Minibinder design against a bacterial HxlR-family transcriptional regulator

Target sequence: MKTFLHEGICPIRDILSRLGDKWSLLVLTTLYSNGTMRFNDIQRSLGDISQRMLTVTLRSLEADGLVHREVYPEVPPRVEYRLTDSGGI

Starting binder, 91 residues: SFFNISLEELKELVQYFAKAYEELDEESIQAGQPLPYIIKAKLKRSGDTKKLEKFENHVKEFKEKIKKNNYTKEEYAKEGAKFFKKILKDL

Predicted structure:
Amino acid sequence: MKTFLHEGICPIRDILSRLGDKWSLLVLTTLYSNGTMRFNDIQRSLGDISQRMLTVTLRSLEADGLVHREVYPEVPPRVEYRLTDSGGI
Amino acid sequence: SFFNISLEELKELVQYFAKAYEELDEESIQAGQPLPYIIKAKLKRSGDTKKLEKFENHVKEFKEKIKKNNYTKEEYAKEGAKFFKKILKDL
């Protein structure tokens, strides 16, 4: 369902950009909403993130224990990402 | 780790979400759902177990309230705004 934009608050992307960590919360948001995703699906969902920045962001989220990276032994290997637990609201 | 925002910046972010939930900004409500993941991680790294316990109790209470009630989107957002205000007070 489409929602008309509310006036009176700045866009979420603007506040995140000012804080210097635009992508971590947005990556968590797409995984929270869509469940398990592959790298290219996450990148496509966010729209304007570079491959380099998404790689760095996922690595950081994995290191902090917020995202799980799963490698399936296929040819070529299939790699998927998901949230590590149900800590959201 | 890219979670280098200060406590003051975290408070600014939480205050933003409290207002955005009150104003029914759908994109922000969506992004606010995983925000507790970040808050928990920062509290764990700080080593402040008392703040972490308070935070986790607020999350538990919110989740139980949502589970017990059949809230509309608007009612969920209003409760979420209250949740973030409680979090802000304890940060």

The site on the target includes a hydrophobic patch around I9, I12, I15 and L19, a helical face bearing L25, L28, T29 and Y32, the acidic D64, and the stretch from L83 to I89 at the end of the sequence shown. The binder meets it mainly with its N-terminal loop and first two helices. All structures and binding outcomes here are computed, and none has been measured. Each round mutates the best design so far, called the parent, and is compared with it.

Round 1. F3M replaces a phenylalanine in the binder's N-terminal loop that rests against target D64 and L66. Predicted binding is essentially unchanged, and the parent stays. Methionine keeps D64 and loses L66, while contacts elsewhere come and go. The aromatic ring seems dispensable here.

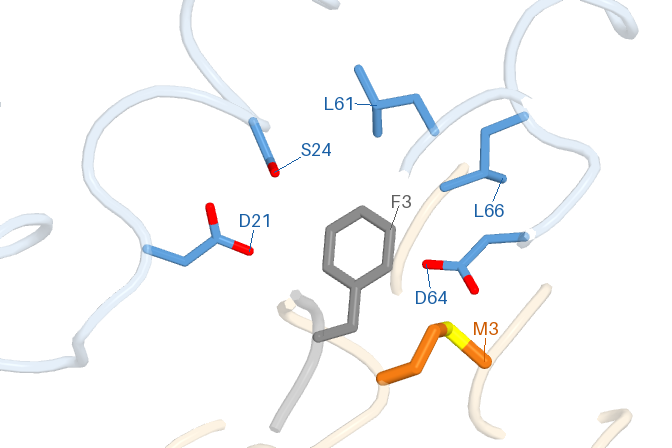
F3M near target D64 and L66, with the old side chain gray, the new one orange and target residues blue. The close-ups each come from a single predicted structure, whose polar contacts are dashed; a bond that most other predictions lack is treated as absent in the text.

Round 2. L35I alters a helix 2 leucine that lies against target L25. The modelled interaction gets much weaker, and the mutation is dropped. Isoleucine hardly reaches L25, binder F17 also loses that residue, and binder D25 leaves target I9. Branching closer to the backbone probably disturbs packing that depends on leucine's shape.

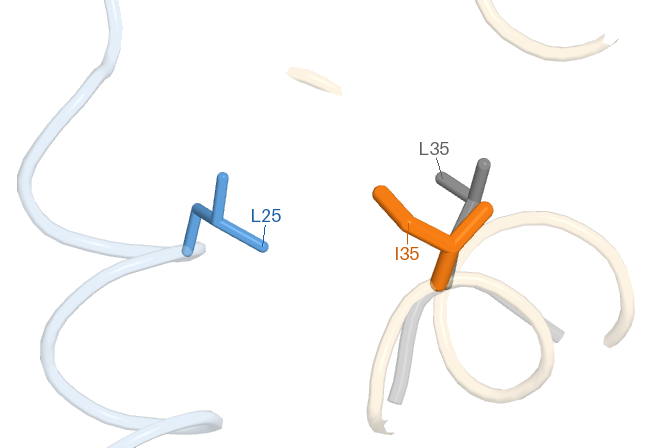
L35I beside target L25.

Round 3. P34A changes a helix 2 proline that sits against target L28, T29 and Y32. The modelled interface improves, and this design becomes the parent. Alanine keeps L28 and T29 but gives up Y32, and salt bridges appear from binder E27 to target R13 and from binder K40 to target D85. A compact side chain without proline's backbone constraint may let the helix settle more closely.

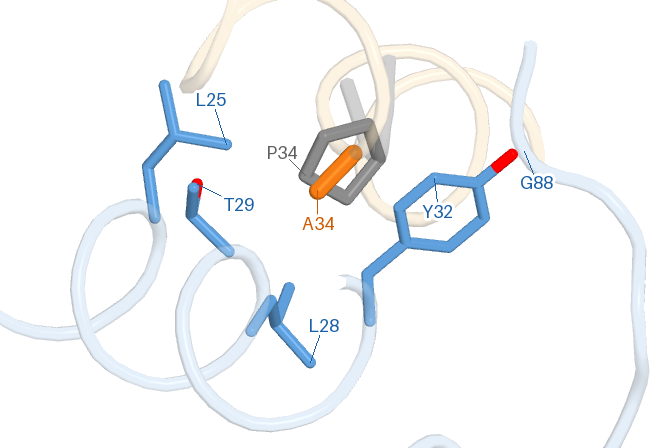
P34A with target L25, L28, T29 and Y32.

Round 4. Y37L replaces a helix 2 tyrosine that touches target Y32, L83 and D85 through G88, with hydrogen bonds to the backbone of D85 and G87. The mutation is predicted to improve binding and is carried forward. Leucine contacts L83, D85, G87 and G88 without either hydrogen bond. The lost contacts do not explain the gain, though a smaller nonpolar group may fit beneath this target loop more easily.

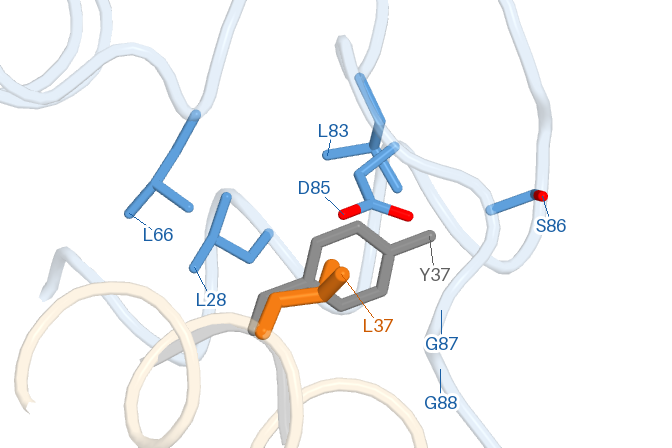
Y37L with target L83 and the D85 to G88 loop.

Round 5. Q30K puts a positive charge on helix 2, where glutamine only grazes target T29 and S33. The modelled interaction holds steady, so the parent is retained. Lysine merely brushes T29, which suggests a peripheral position with little to offer either side chain.

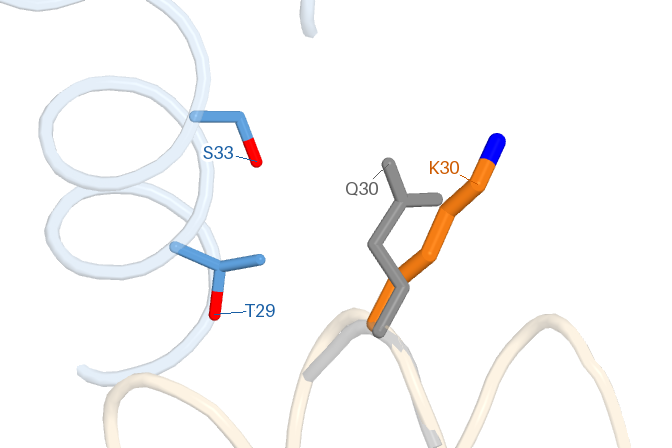
Q30K near target T29 and S33.

Round 6. F3W, A20G and Q33A are made together. In this parent F3 has no stable target contact, A20 in helix 1 touches target I9, and Q33 in helix 2 lies against target Y32 and I89, hydrogen bonding to the I89 backbone. The combination is expected to hurt and is set aside. W3 gains a hydrogen bond to target D64 as binder S1 loses one, and G20 loses I9. A33 keeps Y32 and the backbone-to-backbone bond with I89, but no other I89 contact. Trimming two contact residues could account for the decline, though no single mutation can be blamed.

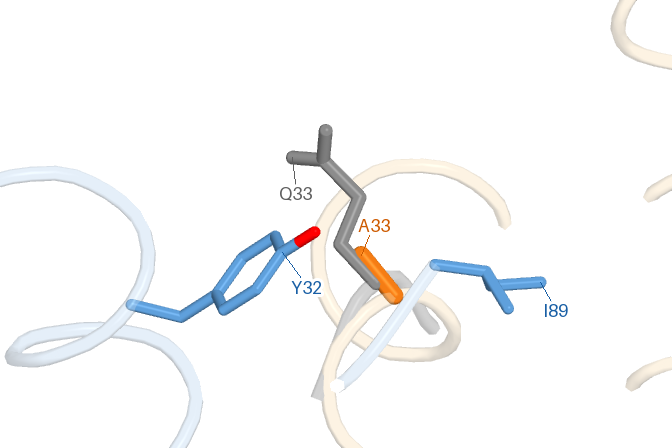
Q33A with target Y32 and I89.

Round 7. A34G removes the methyl group that meets target L28 and T29. The modelled interface deteriorates, so alanine stays. Glycine makes only glancing contact with target L25 and T29. It probably leaves a small gap and makes the helix less stable.

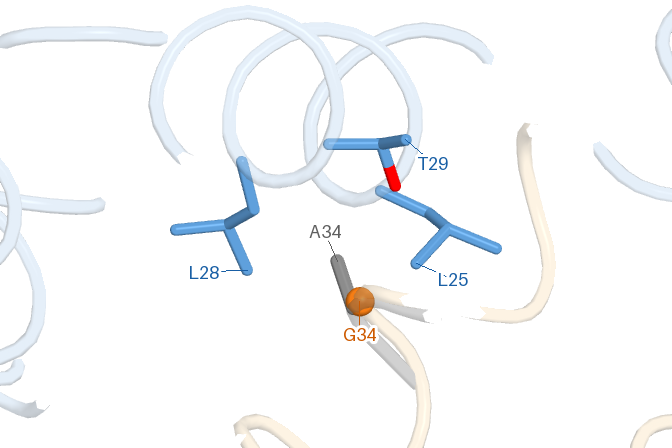
A34G with target L25, L28 and T29.

Round 8. S1Y, I5F and P36I change two N-terminal loop positions and one in helix 2. S1 hydrogen bonds to target D64, I5 skims target L19, and P36 rests on target I89. Together they are predicted to impair binding, and none is kept. Y1 makes a backbone hydrogen bond to target S60, and F5 reaches target L19 and D21. I36 has no lasting contact, and binder Q33 loses its backbone-to-backbone bond with I89. A looser hold on I89 may outweigh the gains, but the mutations are not separated.

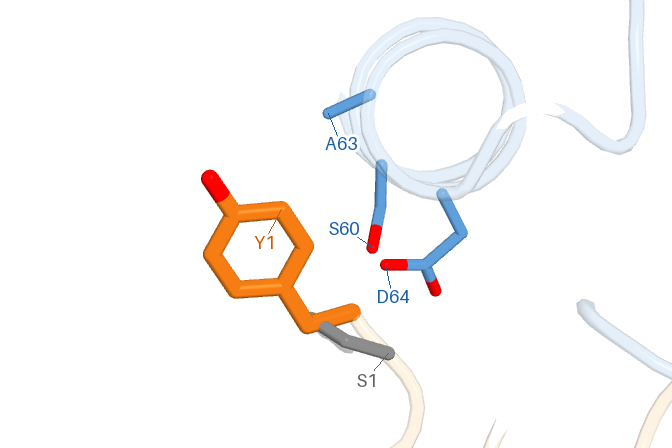
S1Y near target S60, A63 and D64.

Round 9. F2L, F3M and K19D are combined. Binder F2 touches target D21, F3 has no stable partner, and K19 in helix 1 touches target I9. The modelled interaction gets stronger, and all three pass into the new parent. L2 contacts target L19 and D21 and adds a backbone hydrogen bond to D21. M3 meets target D64, while binder D19 loses I9 and binder S1 loses its bond to D64. A better-seated N-terminal loop is a plausible reason. F3M alone made no difference on an earlier parent, and the credit here cannot be assigned to one mutation.

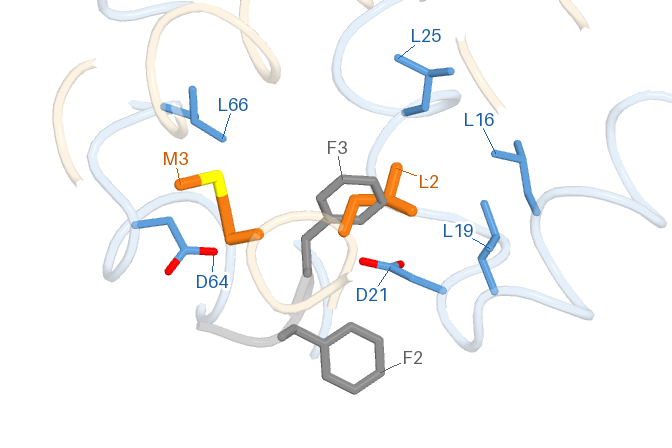
F2L and F3M near target L19, D21 and D64, with the old binder laid onto the new pose.

Round 10. D25K reverses the charge of a residue in the loop between binder helices 1 and 2, which has no consistent target contact in this parent. The prediction is about the same, and aspartate stays. Lysine reaches target I9, but this contact at the rim apparently adds little.

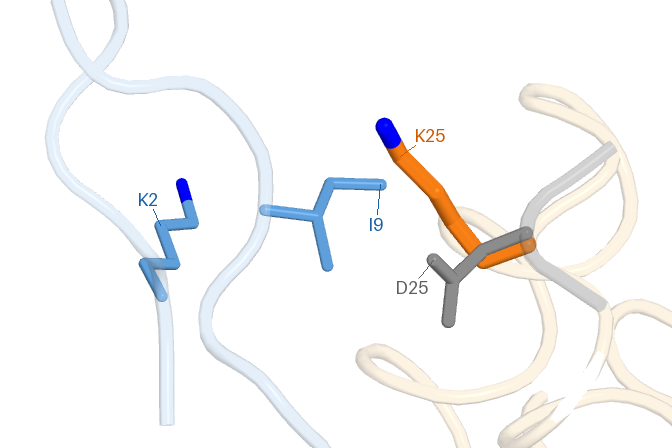
D25K near target K2 and I9.

Round 11. F17Y adds a hydroxyl to a helix 1 ring that sits against target I12 and L25. Binding is predicted to be severely impaired, and the parent stands. Tyrosine keeps L25 but loses I12. Binder E9 and L13 come off target L19, and binder Y16 loses its hydrogen bond to the target C10 backbone. The hydroxyl probably suits this nonpolar patch poorly and disturbs the seating of helix 1.

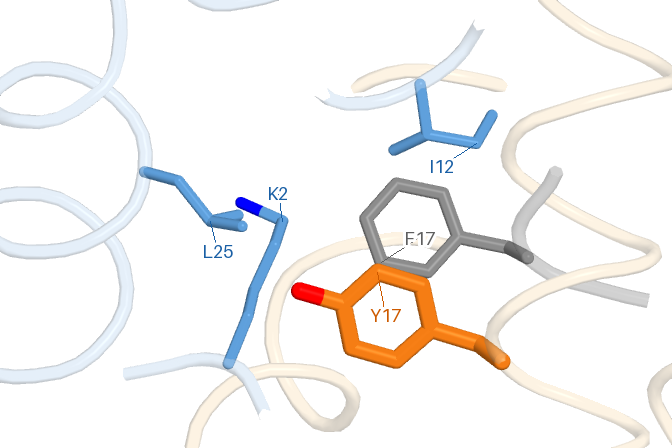
F17Y with target I12 and L25.

Round 12. L2I swaps in an isomer for the leucine that touches target L19 and D21 and bonds through its backbone to D21. The modelled interaction is no stronger or weaker to speak of, so leucine remains. Isoleucine keeps both D21 interactions and trades L19 for target S24, while binder S1 regains its bond to target D64. The loop seems able to accommodate either aliphatic shape.

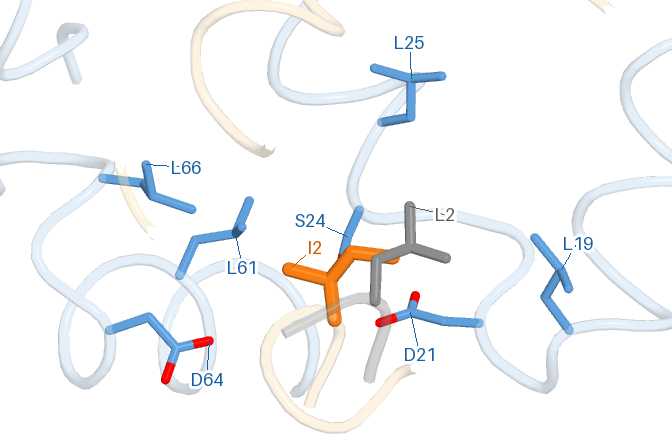
L2I with target L19, D21 and S24.

Round 13. Y16N, P36Y and I38F are introduced at once. Y16 in helix 1 covers target I9, C10, I12 and I15 and hydrogen bonds to the backbone of C10 and I12. In helix 2, P36 touches target I89, and I38 touches target L25 and L28. The modelled interface deteriorates sharply, and the set is discarded. The binder shifts, N16 retains only I15, and F38 retains only L25. Y36 contacts target G88 and I89 and hydrogen bonds to target D85. Losing the many interactions of Y16 is a likely cause, although the two new rings may contribute.

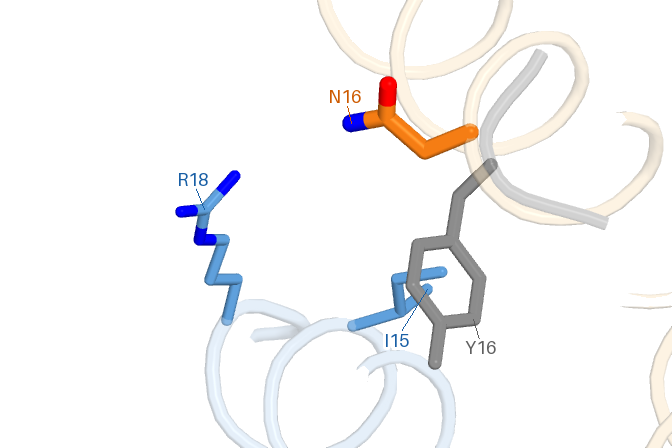
Y16N near target I15 and R18, with the old binder laid onto the new pose.

Round 14. Q33R replaces the glutamine that lies against target Y32 and I89 and hydrogen bonds to the I89 backbone. It is expected neither to help nor to hurt, and is not adopted. Arginine preserves the packing on both residues and the backbone-to-backbone bond, losing only the additional hydrogen bond. A long side chain of either kind appears sufficient.

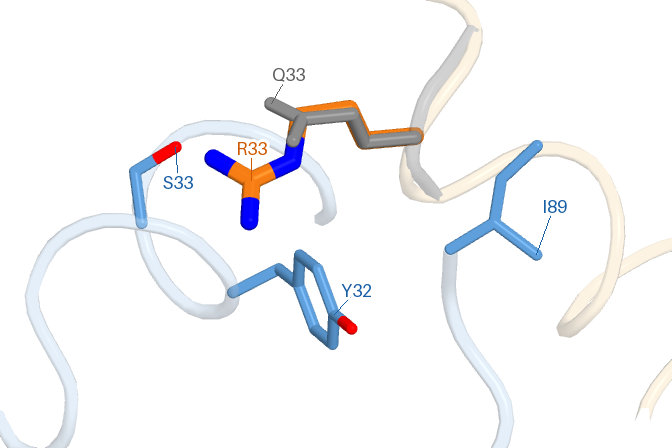
Q33R with target Y32, S33 and I89.

Round 15. E23Q neutralizes a helix 1 glutamate with no regular target partner. Predicted binding stays level, leaving the parent in place. Glutamine touches target I9, which again suggests that extra contact at this edge counts for little.

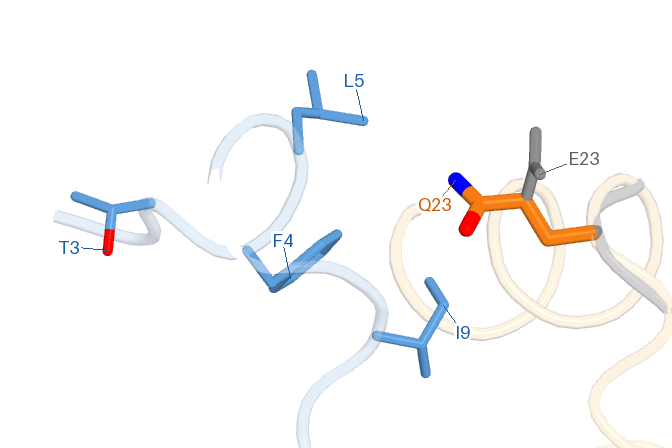
E23Q near target F4, L5 and I9.

Round 16. A34I enlarges the alanine facing target L28 and T29. The modelled interaction gets far weaker, and alanine is kept. Isoleucine touches target L25, L28, T29 and Y32, but the binder moves. Binder L13 loses target L19, and binder Y16 loses target I9 and its bond to the C10 backbone. The extra bulk probably wedges the proteins apart. Considering proline and glycine as well, this space seems best filled by one methyl group.

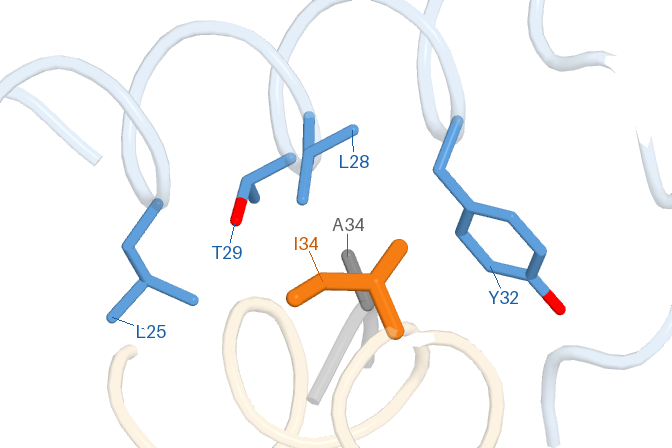
A34I with target L25, L28, T29 and Y32.

Round 17. L2S puts a small polar residue in place of the leucine on target L19 and D21. This is expected to hurt, and it is not kept. Serine hydrogen bonds to target D64 but gives up L19 and D21, and the salt bridge from binder R45 to D64 disappears. Since isoleucine is tolerated, the loop probably needs a sizeable nonpolar side chain here.

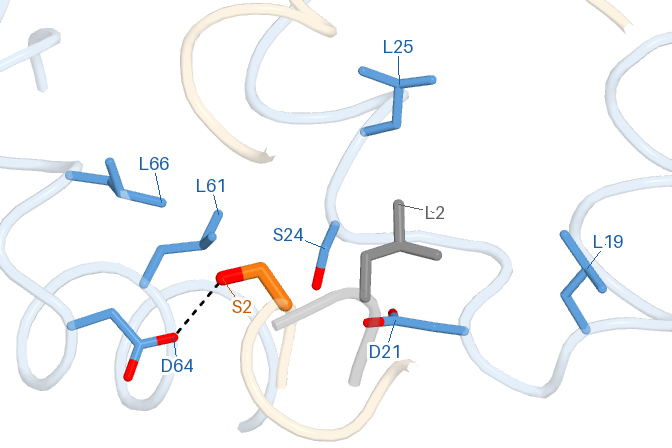
L2S near target L19, D21 and D64.

The best design overall comes from round 9 and carries F2L, F3M, K19D, P34A and Y37L. Its predicted binding is far better than that of the starting binder, and its interface is modelled with confidence.

Final sequence: SLMNISLEELKELVQYFADAYEELDEESIQAGQALPLIIKAKLKRSGDTKKLEKFENHVKEFKEKIKKNNYTKEEYAKEGAKFFKKILKDL

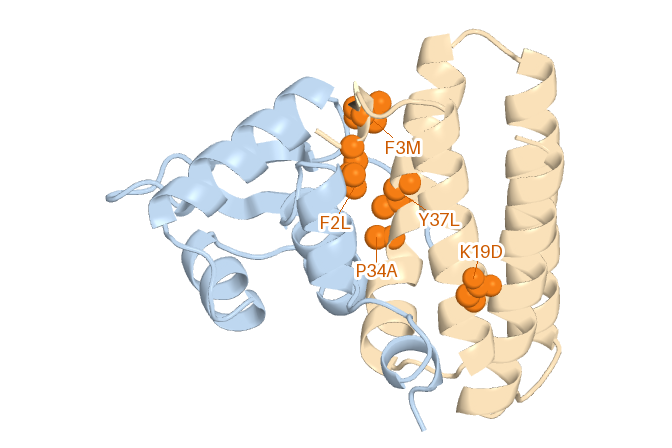
The final complex, with the target pale blue, the binder pale orange and side chains that differ from the start as orange spheres.

The predictions favor closely fitted nonpolar contacts on this target. In binder helix 1, Y16 covers target I9 to I15 and bonds to the backbone there, L13 meets target L19, and F17 needs a ring without a hydroxyl against target I12 and L25. In helix 2, alanine suits position 34 against target L28 and T29, and leucine is preferred to tyrosine at 37 beside target L83. Leucine is also favored at 35, although it has no firm target contact in the final model. Binder I38 rests on target L25 and L28, and binder position 2 takes leucine or isoleucine near target D21.

Target I89 is surrounded by binder Q33, P36, F62, F83 and F84, although its setting could differ if the natural chain continues past it. Binder E27, K40 and R45 form salt bridges with target R13, D85 and D64, respectively, but are not themselves varied. Charge changes at binder positions 23, 25, 30 and 33 make little predicted difference. The predictions argue against bulk or glycine at binder position 34, isoleucine at 35, tyrosine at 17 and serine at 2, and more tentatively against shortening Y16.